Editing an antibody against a Thermus carboxymuconolactone decarboxylase-like protein

The surface covered by this antibody was mostly helical, with charged and polar side chains near the target's amino terminus and a hydrophobic patch alongside. It belonged to a carboxymuconolactone decarboxylase-like domain-containing protein from Thermus.

The target's sequence was: MDRTHERVLQAMAENLGEGLPRAIPLLAEKAPGLLLEHGRSWTYAMPEKGALDEKTRTLILLGIALATGSEACVKAMAHRAKRLGLSKEALLETLKIARQAQANAVLGHAAPLLEVL

The starting antibody Fv, made of heavy and light variable domains, was: VH: QVQLVESGGGVVRPGRSLRLSCAASGFTFSSYNMNWVRQAPGKGLEWVAYIRNDGSSKYYRDSVKGRFTISRDDSKNTLYLQMNSLRTEDTAVYYCARDYGKKRGIFVIVRAFDVWGLGTTVTVSS VL: DIVMTQSPLSLSVTPGEPASISCRSSQSLELMPGYYLLDWYLQKPGHSPQLLIYLASRRFSGVPDRFSGSGSGTEYTLKISRVEAEDVGVYYCMQDWGNTDTFGQGTKLEIK

A model of the two together, with the target as the first chain:
Amino acid sequence: MDRTHERVLQAMAENLGEGLPRAIPLLAEKAPGLLLEHGRSWTYAMPEKGALDEKTRTLILLGIALATGSEACVKAMAHRAKRLGLSKEALLETLKIARQAQANAVLGHAAPLLEVL
Amino acid sequence: QVQLVESGGGVVRPGRSLRLSCAASGFTFSSYNMNWVRQAPGKGLEWVAYIRNDGSSKYYRDSVKGRFTISRDDSKNTLYLQMNSLRTEDTAVYYCARDYGKKRGIFVIVRAFDVWGLGTTVTVSS
Amino acid sequence: DIVMTQSPLSLSVTPGEPASISCRSSQSLELMPGYYLLDWYLQKPGHSPQLLIYLASRRFSGVPDRFSGSGSGTEYTLKISRVEAEDVGVYYCMQDWGNTDTFGQGTKLEIK
Repeated sequence: MDRTHERVLQAMAENLGEGLPRAIPLLAEKAPGLLLEHGRSWTYAMPEKGALDEKTRTLILLGIALATGSEACVKAMAHRAKRLGLSKEALLETLKIARQAQANAVLGHAAPLLEVL
Repeated sequence: QVQLVESGGGVVRPGRSLRLSCAASGFTFSSYNMNWVRQAPGKGLEWVAYIRNDGSSKYYRDSVKGRFTISRDDSKNTLYLQMNSLRTEDTAVYYCARDYGKKRGIFVIVRAFDVWGLGTTVTVSS
Repeated sequence: DIVMTQSPLSLSVTPGEPASISCRSSQSLELMPGYYLLDWYLQKPGHSPQLLIYLASRRFSGVPDRFSGSGSGTEYTLKISRVEAEDVGVYYCMQDWGNTDTFGQGTKLEIK
């Protein structure tokens, strides 16, 4: 693994802590170009200066991770949320919102079932 | 005060060896990646070698691979450069340089040579 | 190896006038958008080098604001808005992209 990819991996490990996805060290070893492109895509999506602050972005990512069932992303965003000082109330509200979004999606698909009753 | 002091330079004949030392003070040495940079008389700067703060990665310029070994002893706050099979083209002032990493965003650690030593002179001549 | 080419190699400037030094790399130094792995160093006569600019455009602590860096991709520029006598020395760009670092040849700045 070359020094440039080590730099990216090291930064991710320090920022995500226990929430670092197991795939990231493997990408650094097996497909380092993809790790670099992942970092570039993240920087584009979440620039240092943007309309949404770091707390808001973290809650959005946490909600999406909860809804998609990504345990690694939930761990990473929970770690980041605590580092940023997000309240227990904000985190629980994010959980409620993610749960409700999934409940709405189930109902959104229910018509074929309900129609045969 | 943050300081780097090199030693171990001298005059030697081609094919001989020297070991350079760089004593660090005023900062937590084990937290920093370290480098050696050299400058031949009347010439520009030339990077020589890199060592990661935990010693797990080392990189060398091609012209010194297999001849030079960078190492560190964190208990002594000292960086080393073992130079074997010296050649006349290795004649230079050798600097050690601190490579201070700083996070910039979630995916980038900035690296720059923010502290340099005073240099030690190595002369390789017949 | 990434080749770094500076121009000019020598520059003579009247005090108070601006100066501009170019650095070209043989490949892009972009790690990520806005993160260009290019540093600028100054070596004053008889001294060790000192860091001026990192990430192409960011001034190191204590560097006067008359120094500025810009560029992206393969082309980078160091500008001094008003040259002072203490600015005399040799300026080097350095790439920090690959496993090895490479300096440009240096640009000697002198006062007329």

All the structures and effects described here came from computation, and none from experiment. Residues are numbered sequentially along each chain, with no antibody scheme. I will mark the binder's residues as heavy or light, and unmarked residues are the target's. Each step was made on the best design so far, the template, and compared with it.

We began with heavy K103N, in the CDR-H3 loop, where the lysine lay against the target's E14. As modeled, the edit appeared to enhance binding, and it entered the template. The asparagine hydrogen-bonded to N15. Nearby, heavy I106 traded a backbone hydrogen bond with N15 for one with the backbone of M12 and reached R80, while heavy F107 met V8. The shorter side chain may have let the loop settle better against the helix.

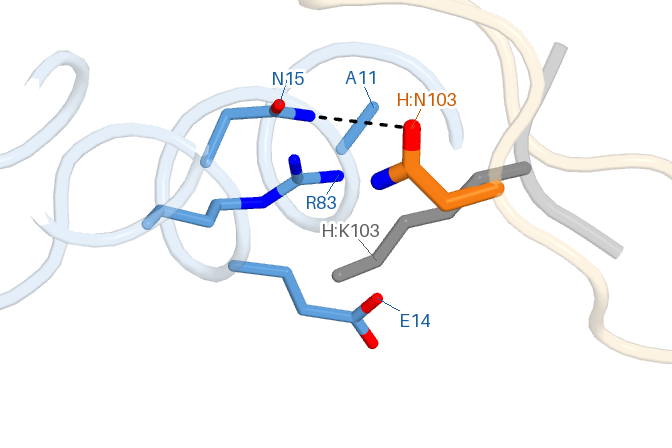
Heavy K103N is shown near E14 and N15, with the old side chain gray, the new one orange and the target's residues blue. In every panel, a dashed line is a polar contact in that particular model; a bond that most other predictions lack is treated as absent in the text.

Next came heavy I109P + light L37Q. The isoleucine, in CDR-H3, rested on Q10 and A11, and the leucine, in CDR-L1, on R7. Per the model, the pair probably left affinity about the same, so the template stayed. The proline lay on R7 and V8, and the glutamine only grazed R7. Heavy N33 gained a hydrogen bond to Q10, but heavy I106 lost its backbone bond to M12, so gains and losses may have canceled.

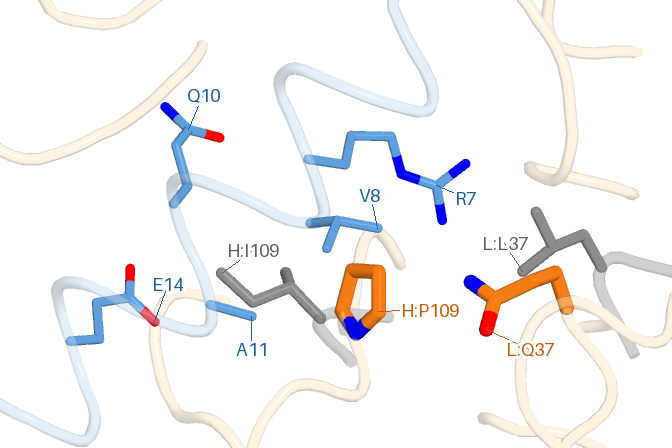
Heavy I109P + light L37Q is shown with R7, V8, Q10 and A11.

The following step was heavy I109L + heavy R111G. The isoleucine touched Q10 and A11, while the arginine pressed on R7, close to the positive charges of both R3 and R7. When these edits were introduced, the predicted complex was tighter, and both were kept. The leucine covered R7 and Q10, and the glycine hardly reached R7. Heavy D99 formed a salt bridge with R7, heavy N33 hydrogen-bonded to Q10, and heavy N103 to E14. Relief of charge repulsion was a plausible reason, though neither edit was tested alone.

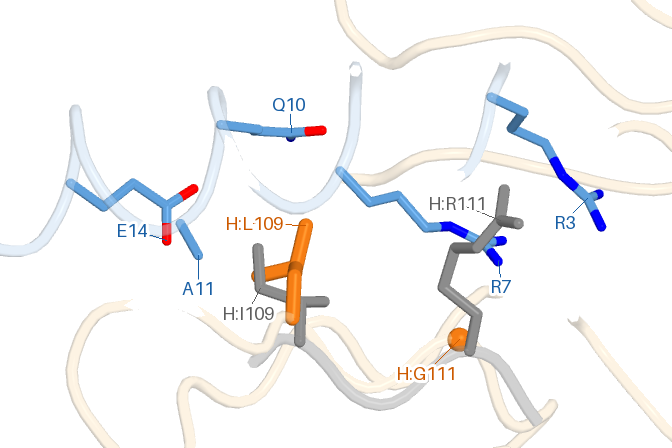
Heavy I109L + heavy R111G is shown with R3, R7, Q10 and A11.

Heavy G111P + light G98R then replaced two glycines. The first skimmed R7, and the second, in CDR-L3, hydrogen-bonded through its backbone to R3 and T4. This variant was predicted to bind less favorably than the template and was dropped. The proline leaned on R7 and the arginine made a salt bridge with D2, yet heavy I106 lost its hold on M12 and heavy N103 its bond to E14. Either replacement may have strained a loop that relied on glycine's flexibility.

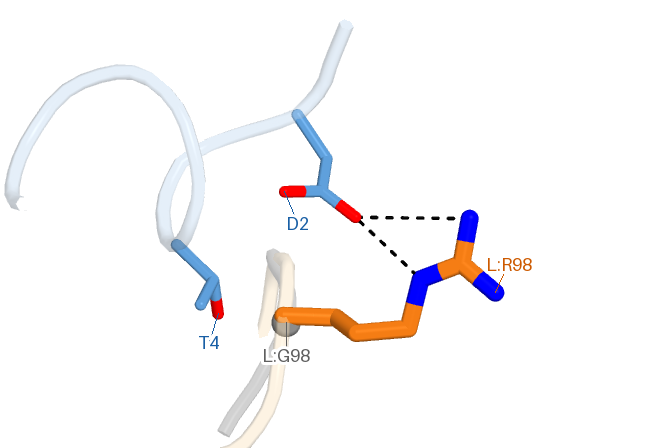
Light G98R is shown beside D2 and T4.

In CDR-H1, heavy N33Q lengthened an amide side chain that hydrogen-bonded to Q10. Its computed effect on binding was neutral, and the template was unchanged. Glutamine made the same bond, suggesting that either length could reach. Elsewhere, heavy R104 lost its salt bridge with E48 and heavy I106 its packing against N15, at no evident cost.

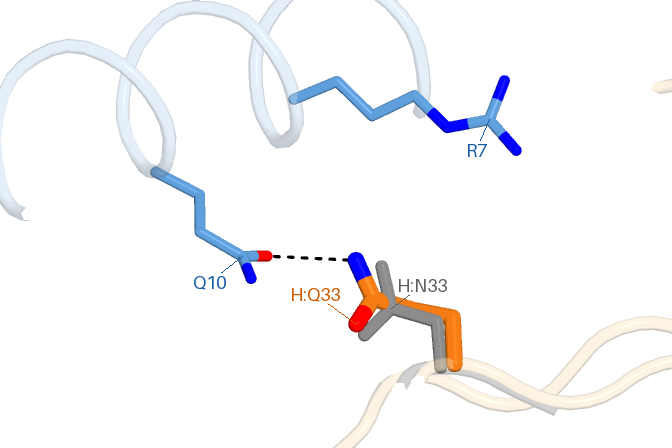
Heavy N33Q is shown with R7 and Q10.

Heavy N33E put an acid in place of that same partner of Q10. It probably made no difference to predicted binding, and it was set aside. The glutamate formed a salt bridge with R7 instead, while heavy Y59 lost its hydrogen bonds to E6 and the backbone of R3. The new charge pair perhaps only repaid what was lost.

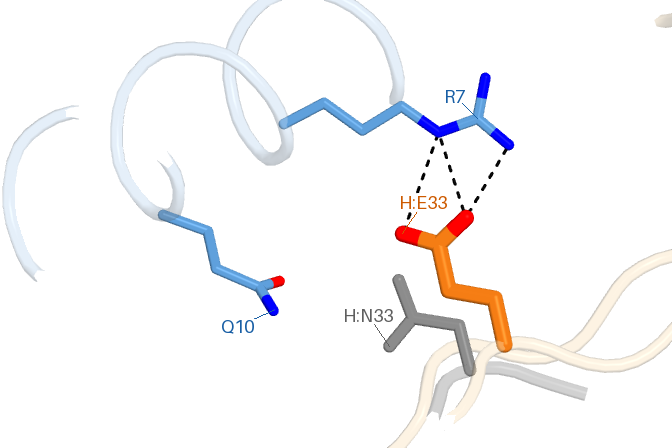
Heavy N33E is shown with R7 and Q10.

We turned to heavy R52H + heavy I106K. The arginine, in CDR-H2, just brushed E6 and Q10. The isoleucine nestled among M12, N15, L16, W42 and R80, with backbone bonds to M12 and N15. Once modeled, the pair appeared to impair binding severely, and it was rejected. The variant could not be placed reliably on the target, so its contacts were unknown. A lysine in a largely hydrophobic pocket beside an arginine was a likely cause, but the histidine could have contributed.

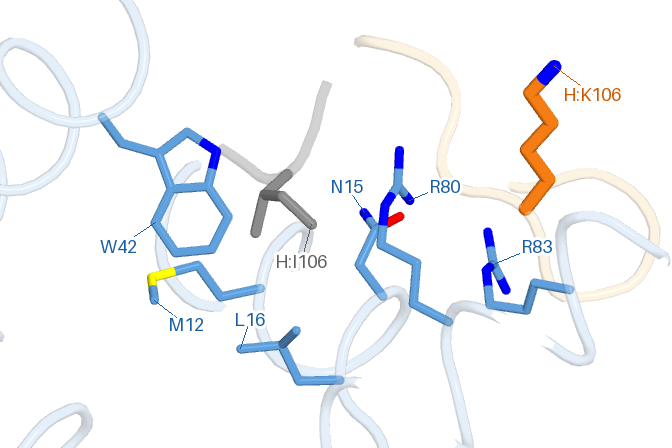
Heavy I106K is laid onto the earlier design's pose, among M12, N15, L16, W42 and R80.

Then came heavy N33Q + heavy R104I. The asparagine bonded to Q10, and the CDR-H3 arginine formed a salt bridge with E48. Per the model, this combination probably boosted affinity, and it became the template. The glutamine kept the bond to Q10, while the isoleucine found no lasting contact with the target. Since heavy N33Q alone had been neutral, the gain seemed to depend on heavy R104I, although the contacts did not explain why.

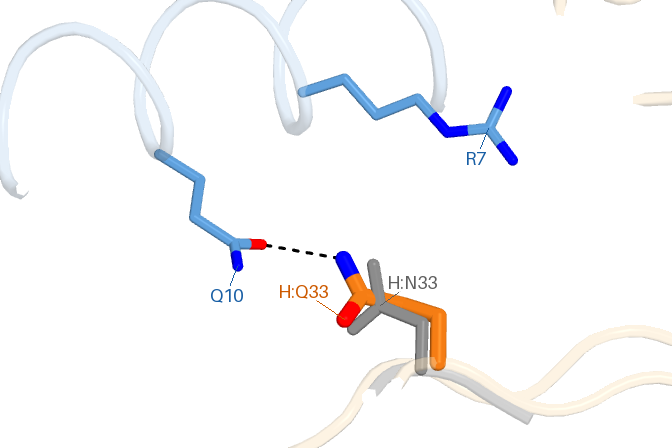
Heavy N33Q, one edit of this pair, is shown beside R7 and Q10.

The next step was heavy Y59K + light L31D. The CDR-H2 tyrosine lay across R3 and E6 and hydrogen-bonded to both. The CDR-L1 leucine touched V8, with its backbone bonded to R40. With these edits in place, the predicted complex was far weaker, and neither was kept. The lysine bonded only to the backbone of M1, and the aspartate added a salt bridge with R40 but left V8. The new polar contacts apparently could not replace the lost packing, though the blame could not be divided.

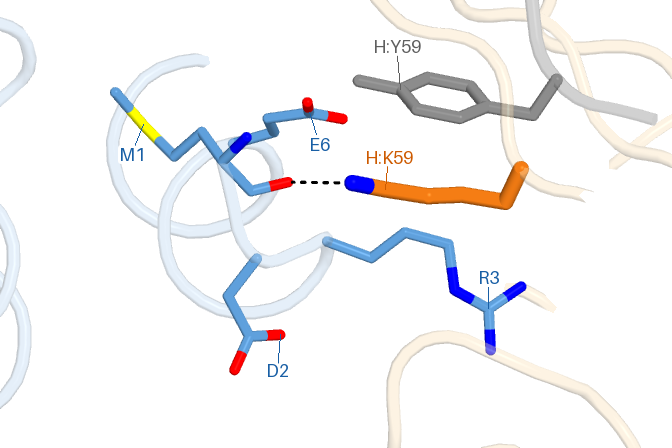
Heavy Y59K is shown with M1, D2, R3 and E6.

Heavy Q33N + heavy I106L changed the glutamine bonded to Q10 and the isoleucine seated among M12, N15, L16, W42 and R80. The variant was predicted to bind about as favorably as the template, which stayed. Both new residues kept their predecessors' partners, as one might expect of such conservative edits, although light L31 slipped off V8.

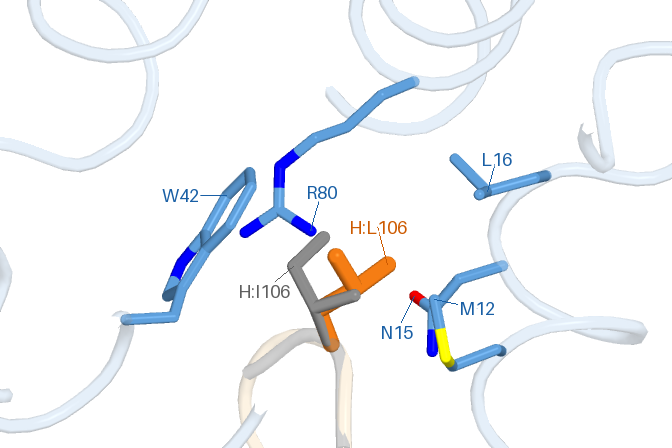
Heavy I106L is shown among M12, N15, L16, W42 and R80.

We moved to CDR-L1 with light E30Q + light M32E, where the glutamate scarcely reached R40 and the methionine lay over G39, R40 and T43. The computed effect on binding was unfavorable, and the pair was dropped. The glutamine remained marginal. The new glutamate bonded to the backbone of R40 but left T43, and light L31 lost its bond to R40. This patch may have preferred a nonpolar side chain, though the edits were not separated.

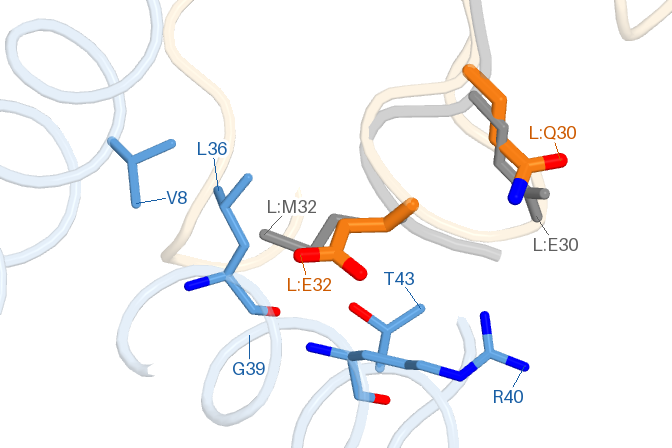
Light E30Q + light M32E is shown with V8, G39, R40 and T43.

Heavy N103T + heavy I106L replaced the asparagine that hydrogen-bonded to E14 and N15 and the isoleucine in the pocket around M12, L16 and W42. Together they probably improved predicted binding, and both were carried forward. The threonine rested against A11 and E14. The leucine kept the backbone bond to M12 and packed against N15, L16 and W42, while light M32 reached V8. Threonine's methyl group may have suited the surface by A11, but no variant isolated either edit.

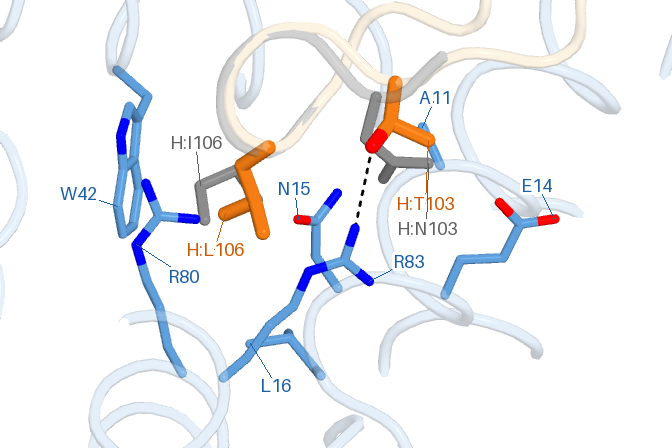
Heavy N103T + heavy I106L is shown with A11, E14, N15, L16 and W42.

Heavy L106P replaced that leucine where it met N15, L16 and W42. As modeled, it appeared to impair binding, so the leucine stayed. Proline preserved the backbone bond to M12 but packed only against W42. Its compact ring was probably too small for the space that leucine or isoleucine filled.

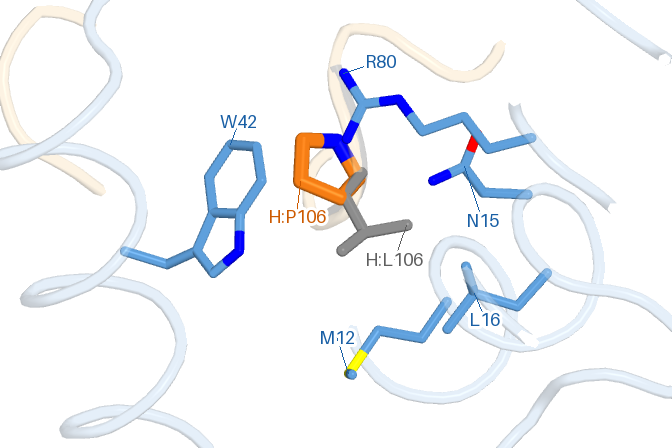
Heavy L106P is shown with M12, N15, L16 and W42.

Light L31Y put an aromatic ring where leucine touched V8 and bonded through its backbone to R40. Per the model, it probably lowered affinity, and it was not kept. The tyrosine retained those contacts and added T4, but heavy F107 and light M32 both lost V8. The larger ring may have crowded its neighbors away.

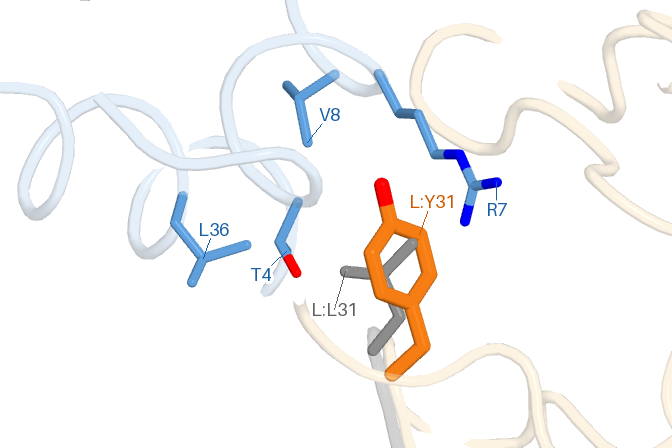
Light L31Y is shown with T4, R7, V8 and L36.

The best design overall carried heavy N33Q + K103T + R104I + I106L + I109L + R111G, with the light chain unchanged, and was predicted to bind far better than the start, with a confidently modeled interface.

Its sequence was: VH: QVQLVESGGGVVRPGRSLRLSCAASGFTFSSYQMNWVRQAPGKGLEWVAYIRNDGSSKYYRDSVKGRFTISRDDSKNTLYLQMNSLRTEDTAVYYCARDYGKTIGLFVLVGAFDVWGLGTTVTVSS VL: DIVMTQSPLSLSVTPGEPASISCRSSQSLELMPGYYLLDWYLQKPGHSPQLLIYLASRRFSGVPDRFSGSGSGTEYTLKISRVEAEDVGVYYCMQDWGNTDTFGQGTKLEIK

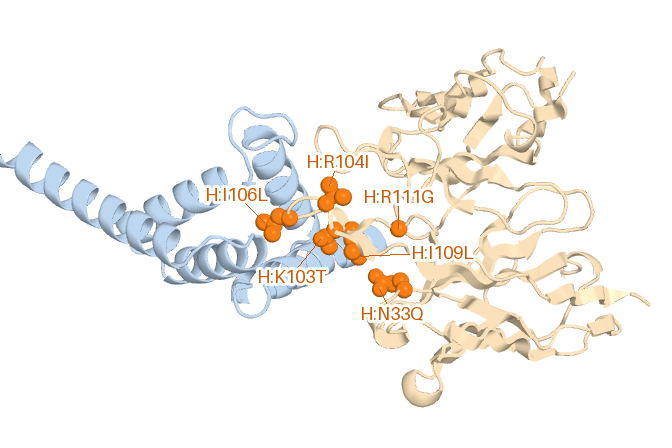
The whole final complex is shown with the target pale blue, the binder pale orange and the changed side chains as orange spheres.

So what did this target want? The predictions favored leucine or isoleucine at heavy 106, beside heavy F107, to cover the patch around M12, L16 and W42. They favored a small uncharged residue at heavy 103 and accepted either amide at heavy 33, facing Q10. Around R3 and R7, the preferred design offered the acids heavy D99, light D96 and light D101, with leucine at heavy 109 and glycines at heavy 111 and light 98. It kept heavy Y59 on R3 and E6, and light L31 and light M32 against V8 and R40. The predictions argued against proline at heavy 106 and a bulky ring at light 31 and, less certainly because the edits came in pairs, against arginine beside R7 or trading well-packed side chains for charged ones.